User: How does a nanobody grip a mostly helical surface where aromatic rings and leucines lie among polar and charged side chains? It has to cover the greasy parts without leaving buried polar groups unpaired. The target is a DUF2971 domain-containing protein from Eubacteriales.

Target sequence: MMSKVPFAEYKIGFEKFLKSESGTIYVQCKTFNEALYELQELMKMVDFEKFHALSYSTSDRLYYWNFYKENTIFCLTDRGSTFTHIKHVREKGGKVFSCKGFEKRMKYFMYIDGKEGSTK

Starting nanobody: QVQLQESGGGLVQAGGSLRLSCAASGQTSGINGMGWFRQAPGKEREFVALINLKDGSTYYADSVQGRFTISRDNAETTVYLQMNSLKPEDTAVYYCAAWQVNDETYVIRINYWGQGTQVTVSS

In silico complex, binder last:
Amino acid sequence: MMSKVPFAEYKIGFEKFLKSESGTIYVQCKTFNEALYELQELMKMVDFEKFHALSYSTSDRLYYWNFYKENTIFCLTDRGSTFTHIKHVREKGGKVFSCKGFEKRMKYFMYIDGKEGSTK
Amino acid sequence: QVQLQESGGGLVQAGGSLRLSCAASGQTSGINGMGWFRQAPGKEREFVALINLKDGSTYYADSVQGRFTISRDNAETTVYLQMNSLKPEDTAVYYCAAWQVNDETYVIRINYWGQGTQVTVSS
């Protein structure tokens, strides 16, 4: 049986992605343009009911980029998000995604949920 | 407490140039970055330029790359925005921003904003 997910909800995809990563997703901004532009698009994709209030203005993203540069990590959980340095992720053995890698996994989980025909 | 004061805004013809200044005063120890944002009427505030005050690296929004240059005074906490080849689309209130580092603030940081200076580019 072929599974289709033309309009899977981003929230459901995100919840499945989080679960597959044991509750925390780490996204690296290796370049300034990733921090400025690509991370903004990622934040829009996962901005459910303002759960990202602590770190999401352009000024906030650029603060962390200015401080951590290519070592900037955006951490996502079901309770919120924050920024950290990649060394803390490596100490925990955490998997690191690019902004594009995050989008790919989101789409994968949205489509694998397959049976839901509508989205908002 | 840090206060930021912008100056240098004004009216200019398309193709012209302006230089903005932003002076930081007060408890300026620990400011490690300064930059410029702008807001046109009815639009959200957008990033323009950033300078890292520790290593001097500079970063620009795509829309101003090659036309605008951010720089600093080596002796003071003052930054400049040289704006060349101005276009009507550059019309906005320009805001200076500063980021102050606290050792405990990798999660929480202190941001400061100026009051803004108007730049109007007529065609």
């Amino acid at each position: 049986m072929m599974s289709k997910v033309p309009f899977a909800e981003y929230k459901i995809g995100f919840e499945k992605f989080l679960k597959s990563e044991s509750g925390t997703i780490y996204v690296q901004c290796k370049t300034f343009n990733e921090a400025l532009y690509e991370l903004q698009e990622l934040m829009k994709m996962v901005d459910f009911e303002k759960f990202h209030a602590l770190s999401y203005s352009t000024s906030d993203r650029l603060y962390y980029w200015n401080f951590y540069k290519e070592n900037t990590i955006f951490c996502l959980t079901d309770r919120g998000s924050t920024f950290t340095h990649i060394k803390h992720v490596r100490e925990k053995g955490g998997k690191v995604f690019s902004c594009k890698g995050f989008e790919k996994r989101m789409k994968y989980f949205m489509y694998i949920d397959g049976k839901e025909g509508s989205t908002k | 407490q840090v206060q930021l004061q912008e100056s240098g805004g004004g009216l200019v013809q398309a193709g012209g140039s302006l230089r903005l200044s932003c002076a930081a005063s007060g408890q300026t120890s620990g400011i490690n970055g300064m930059g410029w944002f702008r807001q046109a009427p009815g639009k959200e505030r957008e990033f323009v330029a950033l300078i890292n005050l520790k290593d001097g690296s500079t970063y620009y929004a795509d829309s101003v790359q090659g036309r605008f240059t951010i720089s600093r005074d080596n002796a003071e906490t003052t930054v400049y925005l040289q704006m060349n080849s101005l276009k009507p689309e550059d019309t906005a209130v320009y805001y200076c921003a500063a980021w102050q580092v606290n050792d405990e603030t990798y999660v929480i940081r202190i941001n400061y904003w100026g009051q803004g200076t108007q730049v109007t580019v007529s065609s």

Reply: We can examine that trial by trial, comparing each binder edit with the parent sequence, meaning the best design so far. All structures and outcomes here are computed predictions, not measurements. Numbering runs sequentially along each chain and follows no antibody scheme.

User: The first trial is Gly33Ser, in the binding loop CDR1. The glycine only grazes target Asn66. What happens?

Reply: The variant ranks far worse and cannot be placed reliably on the target. Possibly there is no room for a side chain, or the loop needs glycine's backbone freedom.

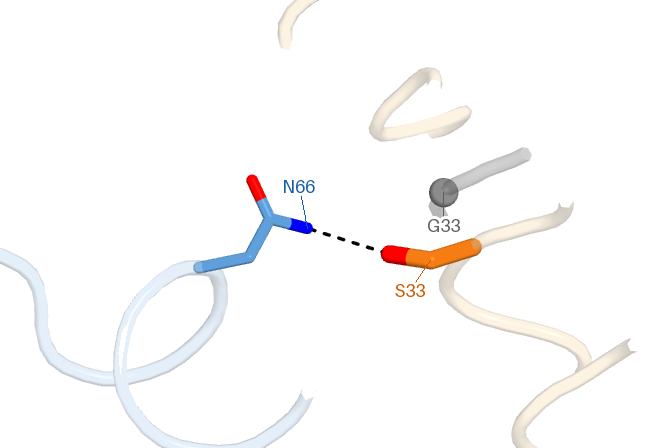
Gly33Ser near target Asn66, with the old side chain in gray, the new one in orange and target residues in blue. Here and below, any dashes link polar atoms that lie close in one sampled model; only those that persist from model to model count as bonds in the text.

User: What about Asn111Met in CDR3? The asparagine makes marginal contact with target Ser59 and Asp60.

Reply: This edit is predicted to be beneficial and enters the parent sequence. Met111 rests against target Ser59, although binder Phe37 loses contact with target Thr58. The longer, flexible side chain probably fills space that asparagine leaves open.

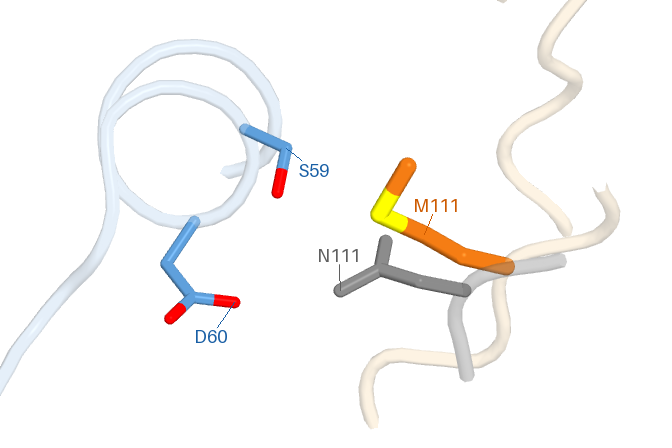
Asn111Met beside target Ser59 and Asp60.

User: In CDR3, Arg109 lies against target Asp60 and Tyr63, forming a salt bridge with the aspartate. How does Arg109Leu fare?

Reply: It scores far below the parent sequence, with no dependable binding arrangement. Leucine offers a nonpolar surface but cannot pair with a carboxylate, which likely accounts for the drop.

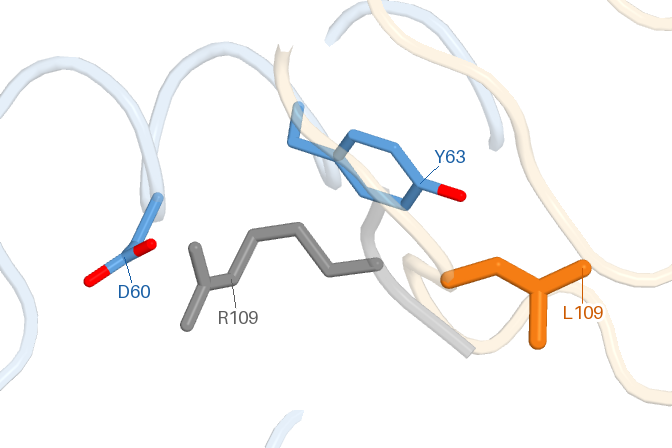
Arg109Leu overlaid on the parent sequence's pose, with target Asp60 and Tyr63.

User: Trp99, also in CDR3, meets target Tyr63 and hydrogen-bonds to the backbone of target Ser59. What does Trp99Met do?

Reply: The variant is expected to be a much weaker binder, and its position on the target is uncertain. A thin, flexible chain may be a poor substitute for a broad, rigid ring.

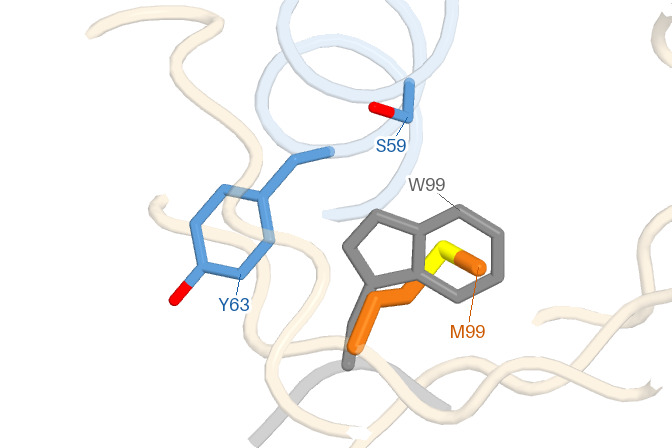
Trp99Met overlaid on the parent sequence's pose, with target Ser59 and Tyr63.

User: And Asn32Tyr in CDR1? The asparagine hydrogen-bonds to target Asn66 through both backbone and side chain.

Reply: That is predicted to be strongly deleterious, leaving no trustworthy complex to inspect. Tyrosine is probably too large to reproduce the close polar pairing of the asparagines.

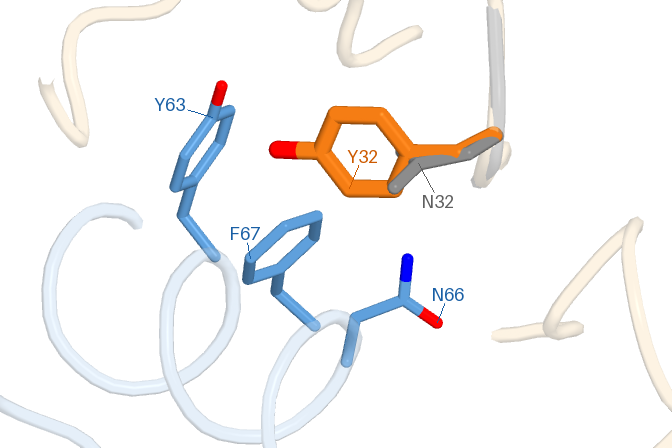
Asn32Tyr overlaid on the parent sequence's pose, with target Tyr63, Asn66 and Phe67.

User: Tyr106 in CDR3 has no consistent target contact in the parent sequence. What comes of Tyr106Pro?

Reply: It ranks better and is carried forward alongside Met111. Pro106 nestles against target Tyr63, Tyr64, Phe67 and Tyr68. Elsewhere, binder Leu50 reaches target Asn66, while binder Tyr59 and Arg109 gain hydrogen bonds to target Lys69 and Tyr64, respectively. Proline's ring suits aromatic faces and restricts the backbone, so it may both fit this patch and steady the loop.

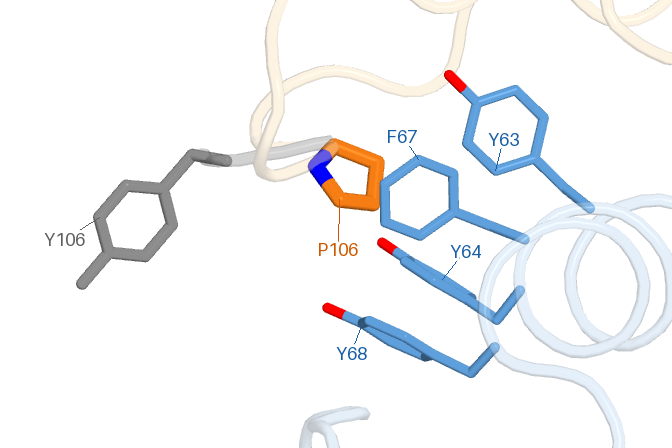
Tyr106Pro with target Tyr63, Tyr64, Phe67 and Tyr68, the old binder overlaid on the new pose.

User: How about Trp99Glu? The tryptophan still contacts target Tyr63 and the backbone of target Ser59.

Reply: The edit is expected to hurt greatly, and no clear binding mode emerges. Glutamate removes the ring and would put a charge in a partly nonpolar setting, where shedding water is presumably costly.

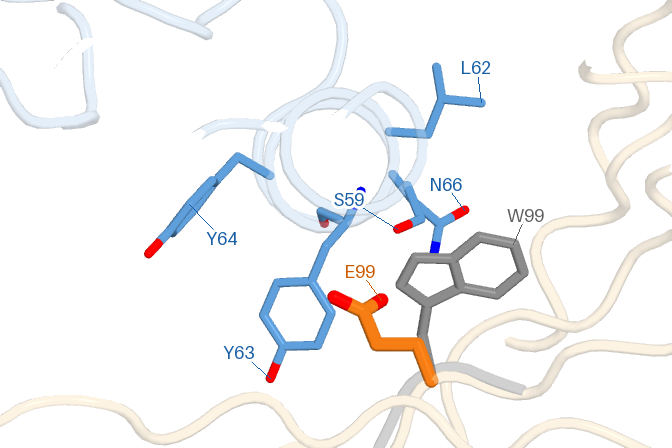
Trp99Glu overlaid on the parent sequence's pose, with target Ser59, Leu62, Tyr63, Tyr64 and Asn66.

User: In CDR2, binder Tyr59 leans on target Phe32, Trp65 and Lys69, and hydrogen-bonds to that lysine. What follows from Tyr59Ile?

Reply: It ranks far worse, and the modelled complex is unreliable. Isoleucine is hydrophobic, but probably cannot span the target's rings, and it has no hydroxyl for the lysine.

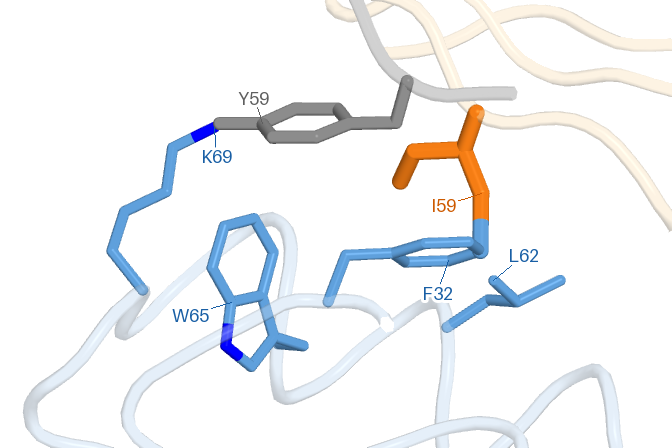
Tyr59Ile with target Phe32, Leu62, Trp65 and Lys69.

User: What does Gly33Tyr do at the CDR1 glycine that brushes target Asn66?

Reply: This variant scores far below the parent sequence and finds no convincing placement. With both serine and tyrosine disfavored, tight space or a glycine-dependent backbone shape remains plausible.

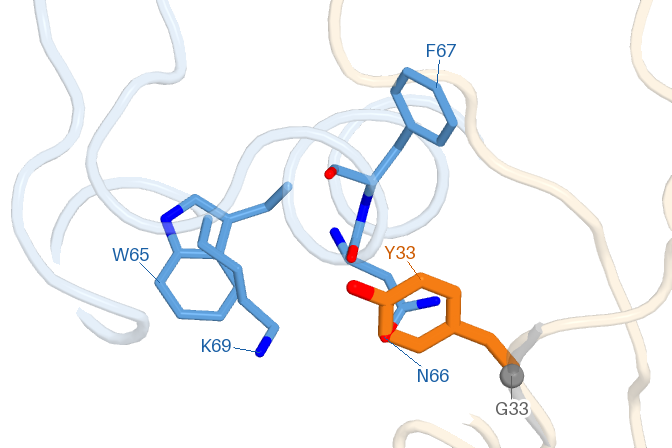
Gly33Tyr overlaid on the parent sequence's pose, with target Trp65, Asn66, Phe67 and Lys69.

User: Ser57 in CDR2 hydrogen-bonds to target Lys69. What is the prediction for Ser57Lys?

Reply: A much weaker binder is expected. Lys57 makes no lasting target contact, and binder Tyr59 loses its hydrogen bond to target Lys69, though binder Phe37 regains target Thr58. Replacing a hydrogen-bond acceptor with a positive charge likely repels the target's lysine.

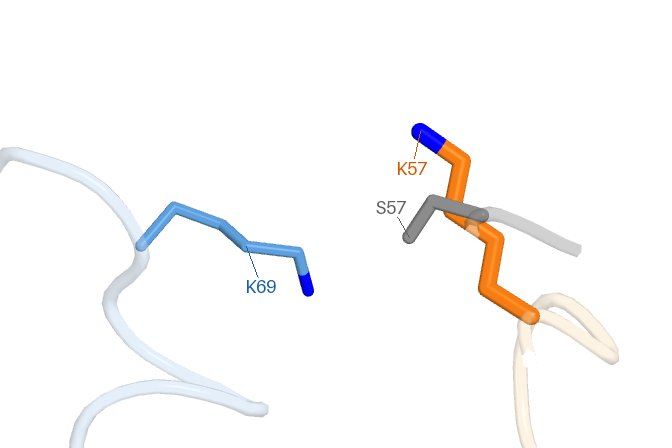
Ser57Lys near target Lys69.

User: And Trp99Phe, replacing the ring that sits against target Tyr63 and bonds to the backbone of target Ser59?

Reply: It scores above the parent sequence, so Phe99 joins Pro106 and Met111. The phenylalanine gives up the hydrogen bond but fits against target Leu62 as well as Tyr63. Binder Met111 adds contact with target Asp60, while binder Pro106 loses its packing against target Tyr64 and Tyr68. An aromatic ring seems to matter more than the hydrogen bond, and the smaller ring may sit more comfortably.

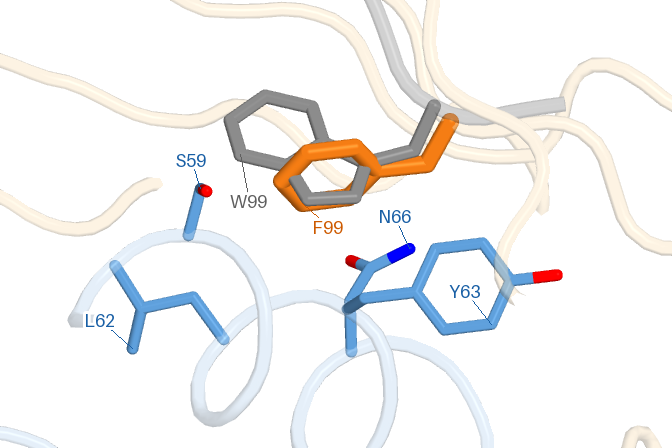
Trp99Phe with target Ser59, Leu62, Tyr63 and Asn66.

User: With binder Phe99 now against target Leu62 and Tyr63, how does Phe99Val compare?

Reply: It is predicted to be highly deleterious, with no well-defined complex. Valine keeps the nonpolar character but is probably too short to fill the ring's space.

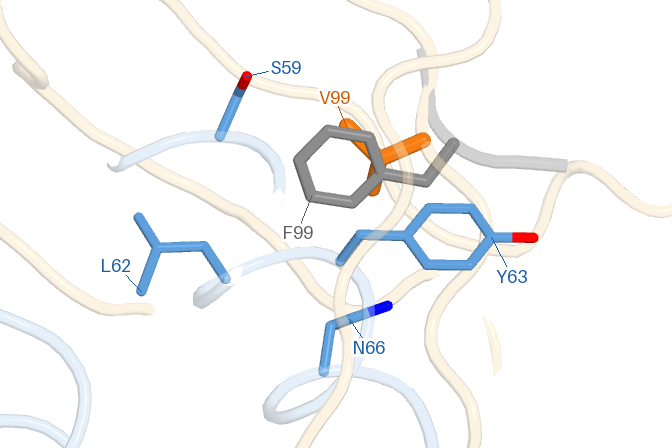
Phe99Val overlaid on the parent sequence's pose, with target Ser59, Leu62, Tyr63 and Asn66.

User: What about Tyr59Lys? The binder's tyrosine contacts target Phe32 and Trp65 and hydrogen-bonds to target Lys69.

Reply: That ranks far worse, and its contacts cannot be read with confidence. The likely costs are a lost aromatic surface and a positive charge beside the target's lysine.

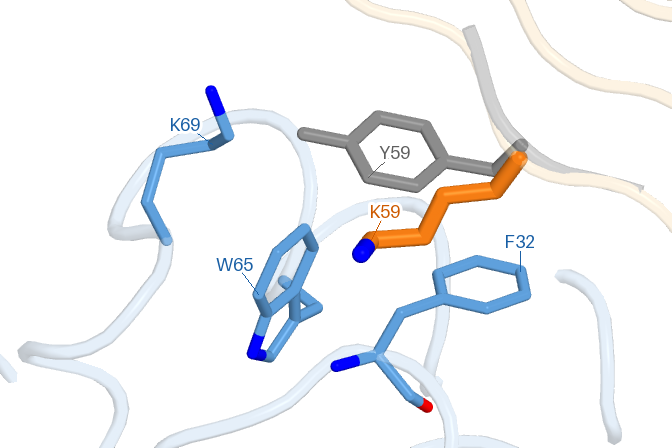
Tyr59Lys overlaid on the parent sequence's pose, with target Phe32, Trp65 and Lys69.

User: Binder Pro106 touches target Tyr63 and Phe67, and its backbone hydrogen-bonds to target Tyr64. Where does Pro106Trp land?

Reply: It scores far below the parent sequence, without a credible docking arrangement. Since tyrosine also ranks worse than proline here, this aromatic patch seems to prefer a compact, constrained residue to another large ring.

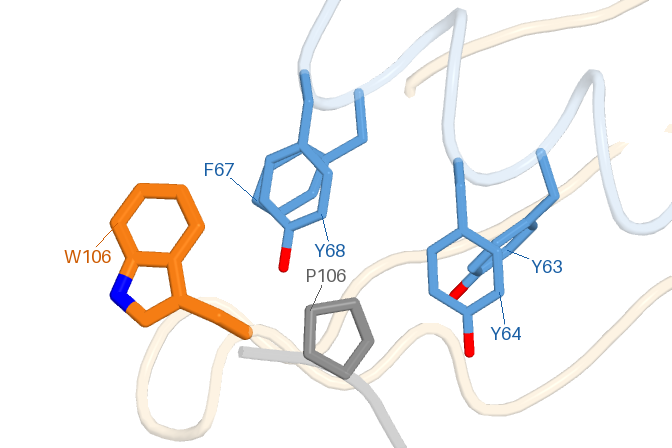
Pro106Trp overlaid on the parent sequence's pose, with target Tyr63, Tyr64, Phe67 and Tyr68.

User: And Pro106Asp, starting from those same proline contacts?

Reply: It is expected to hurt, though less than tryptophan. Asp106 only skims target Tyr68. Binder Leu50, Val101 and Arg109 lose contact with target Asn66, Tyr63 and Tyr56, respectively, while binder Phe99 picks up target Asn66. A carboxylate probably suits these rings poorly, and the scattered changes suggest a shifted fit.

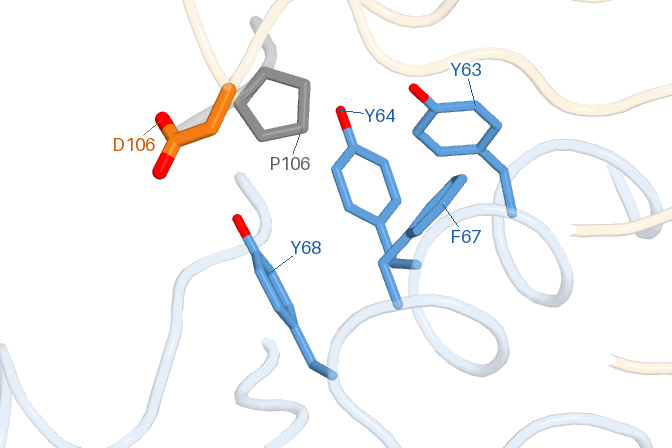
Pro106Asp with target Tyr63, Tyr64, Phe67 and Tyr68.

User: What happens with Phe99Ile, at the ring adjoining target Leu62 and Tyr63?

Reply: The variant is expected to be a far weaker binder, and its placement is unresolved. Together with methionine and valine, it suggests that hydrophobicity alone cannot replace a flat aromatic face here.

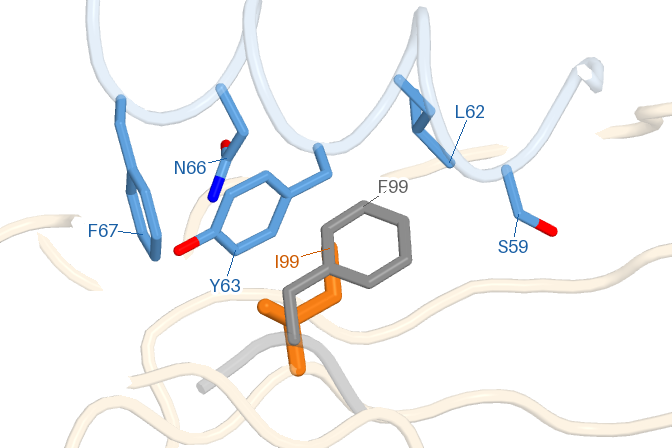
Phe99Ile with target Ser59, Leu62, Tyr63, Asn66 and Phe67.

User: Binder Arg109 now lies along target Tyr56, Asp60, Tyr63 and Tyr64, keeping its salt bridge. How does Arg109Ser do?

Reply: It ranks much worse. Ser109 retains only target Tyr63. Binder Ser57 also loses its hydrogen bond to target Lys69, and binder Met111 parts from target Tyr63. As with leucine, the missing charge and reach probably matter, though these trials do not separate them.

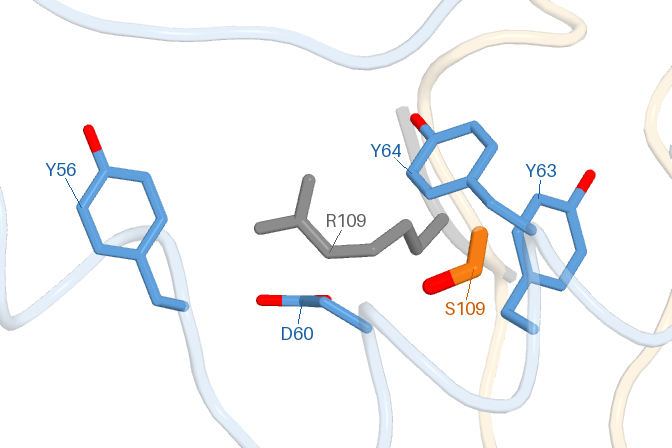
Arg109Ser with target Tyr56, Asp60, Tyr63 and Tyr64.

User: What of Tyr59Val, where the binder's tyrosine spans target Phe32, Trp65 and Lys69?

Reply: The edit is predicted to be severely deleterious, and the binding geometry is in doubt. Like isoleucine and lysine, valine lacks both ring and hydroxyl, so either loss could be responsible.

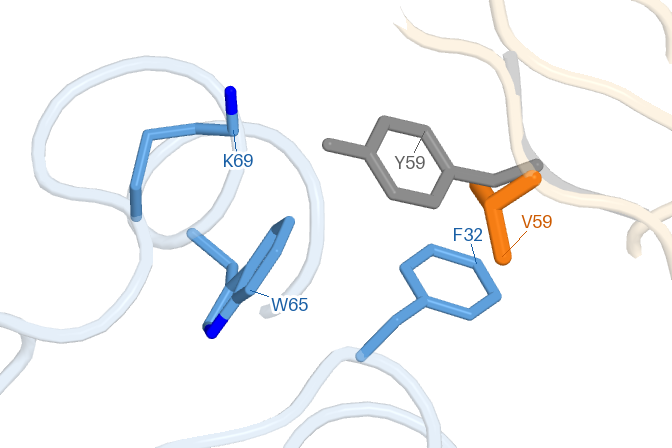
Tyr59Val overlaid on the parent sequence's pose, with target Phe32, Trp65 and Lys69.

User: Which design comes out best overall?

Reply: Trp99Phe/Tyr106Pro/Asn111Met, with all its edits in CDR3. It ranks far better than the starting nanobody, and its interface is predicted with confidence.

Final sequence: QVQLQESGGGLVQAGGSLRLSCAASGQTSGINGMGWFRQAPGKEREFVALINLKDGSTYYADSVQGRFTISRDNAETTVYLQMNSLKPEDTAVYYCAAFQVNDETPVIRIMYWGQGTQVTVSS

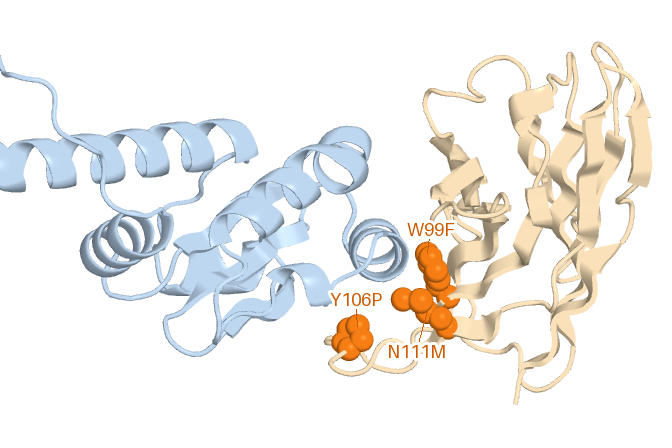
The whole final complex, with the target in pale blue, the binder in pale orange and side chains that differ from the start as orange spheres.

User: So what does this target want from a binder?

Reply: In CDR3, the predictions favor an aromatic ring at 99, preferably phenylalanine, against target Leu62 and Tyr63, and a compact proline at 106 against target Tyr63 and Phe67. They also favor arginine at 109 to pair with target Asp60, and methionine at 111 to cover target Ser59, Asp60 and Tyr63.

In the other loops, they favor keeping binder Gly33 and Asn32 beside target Asn66, and binder Ser57 and Tyr59 as hydrogen-bond partners for target Lys69, with the tyrosine also meeting target Phe32 and Trp65. Binder Asn52 and Asp55 add modelled polar contacts to target Asn66 and Lys69, respectively, and framework Phe47 covers target Phe32, Leu36 and Leu62, but no trial tests those binder positions.

The predictions argue against adding a side chain at binder position 33, placing large rings at 32 or 106, putting negative charge at 99 or 106, or setting lysine near target Lys69. They likewise disfavor giving up the binder's arginine at 109 or its rings at 59 and 99, even for hydrophobic replacements.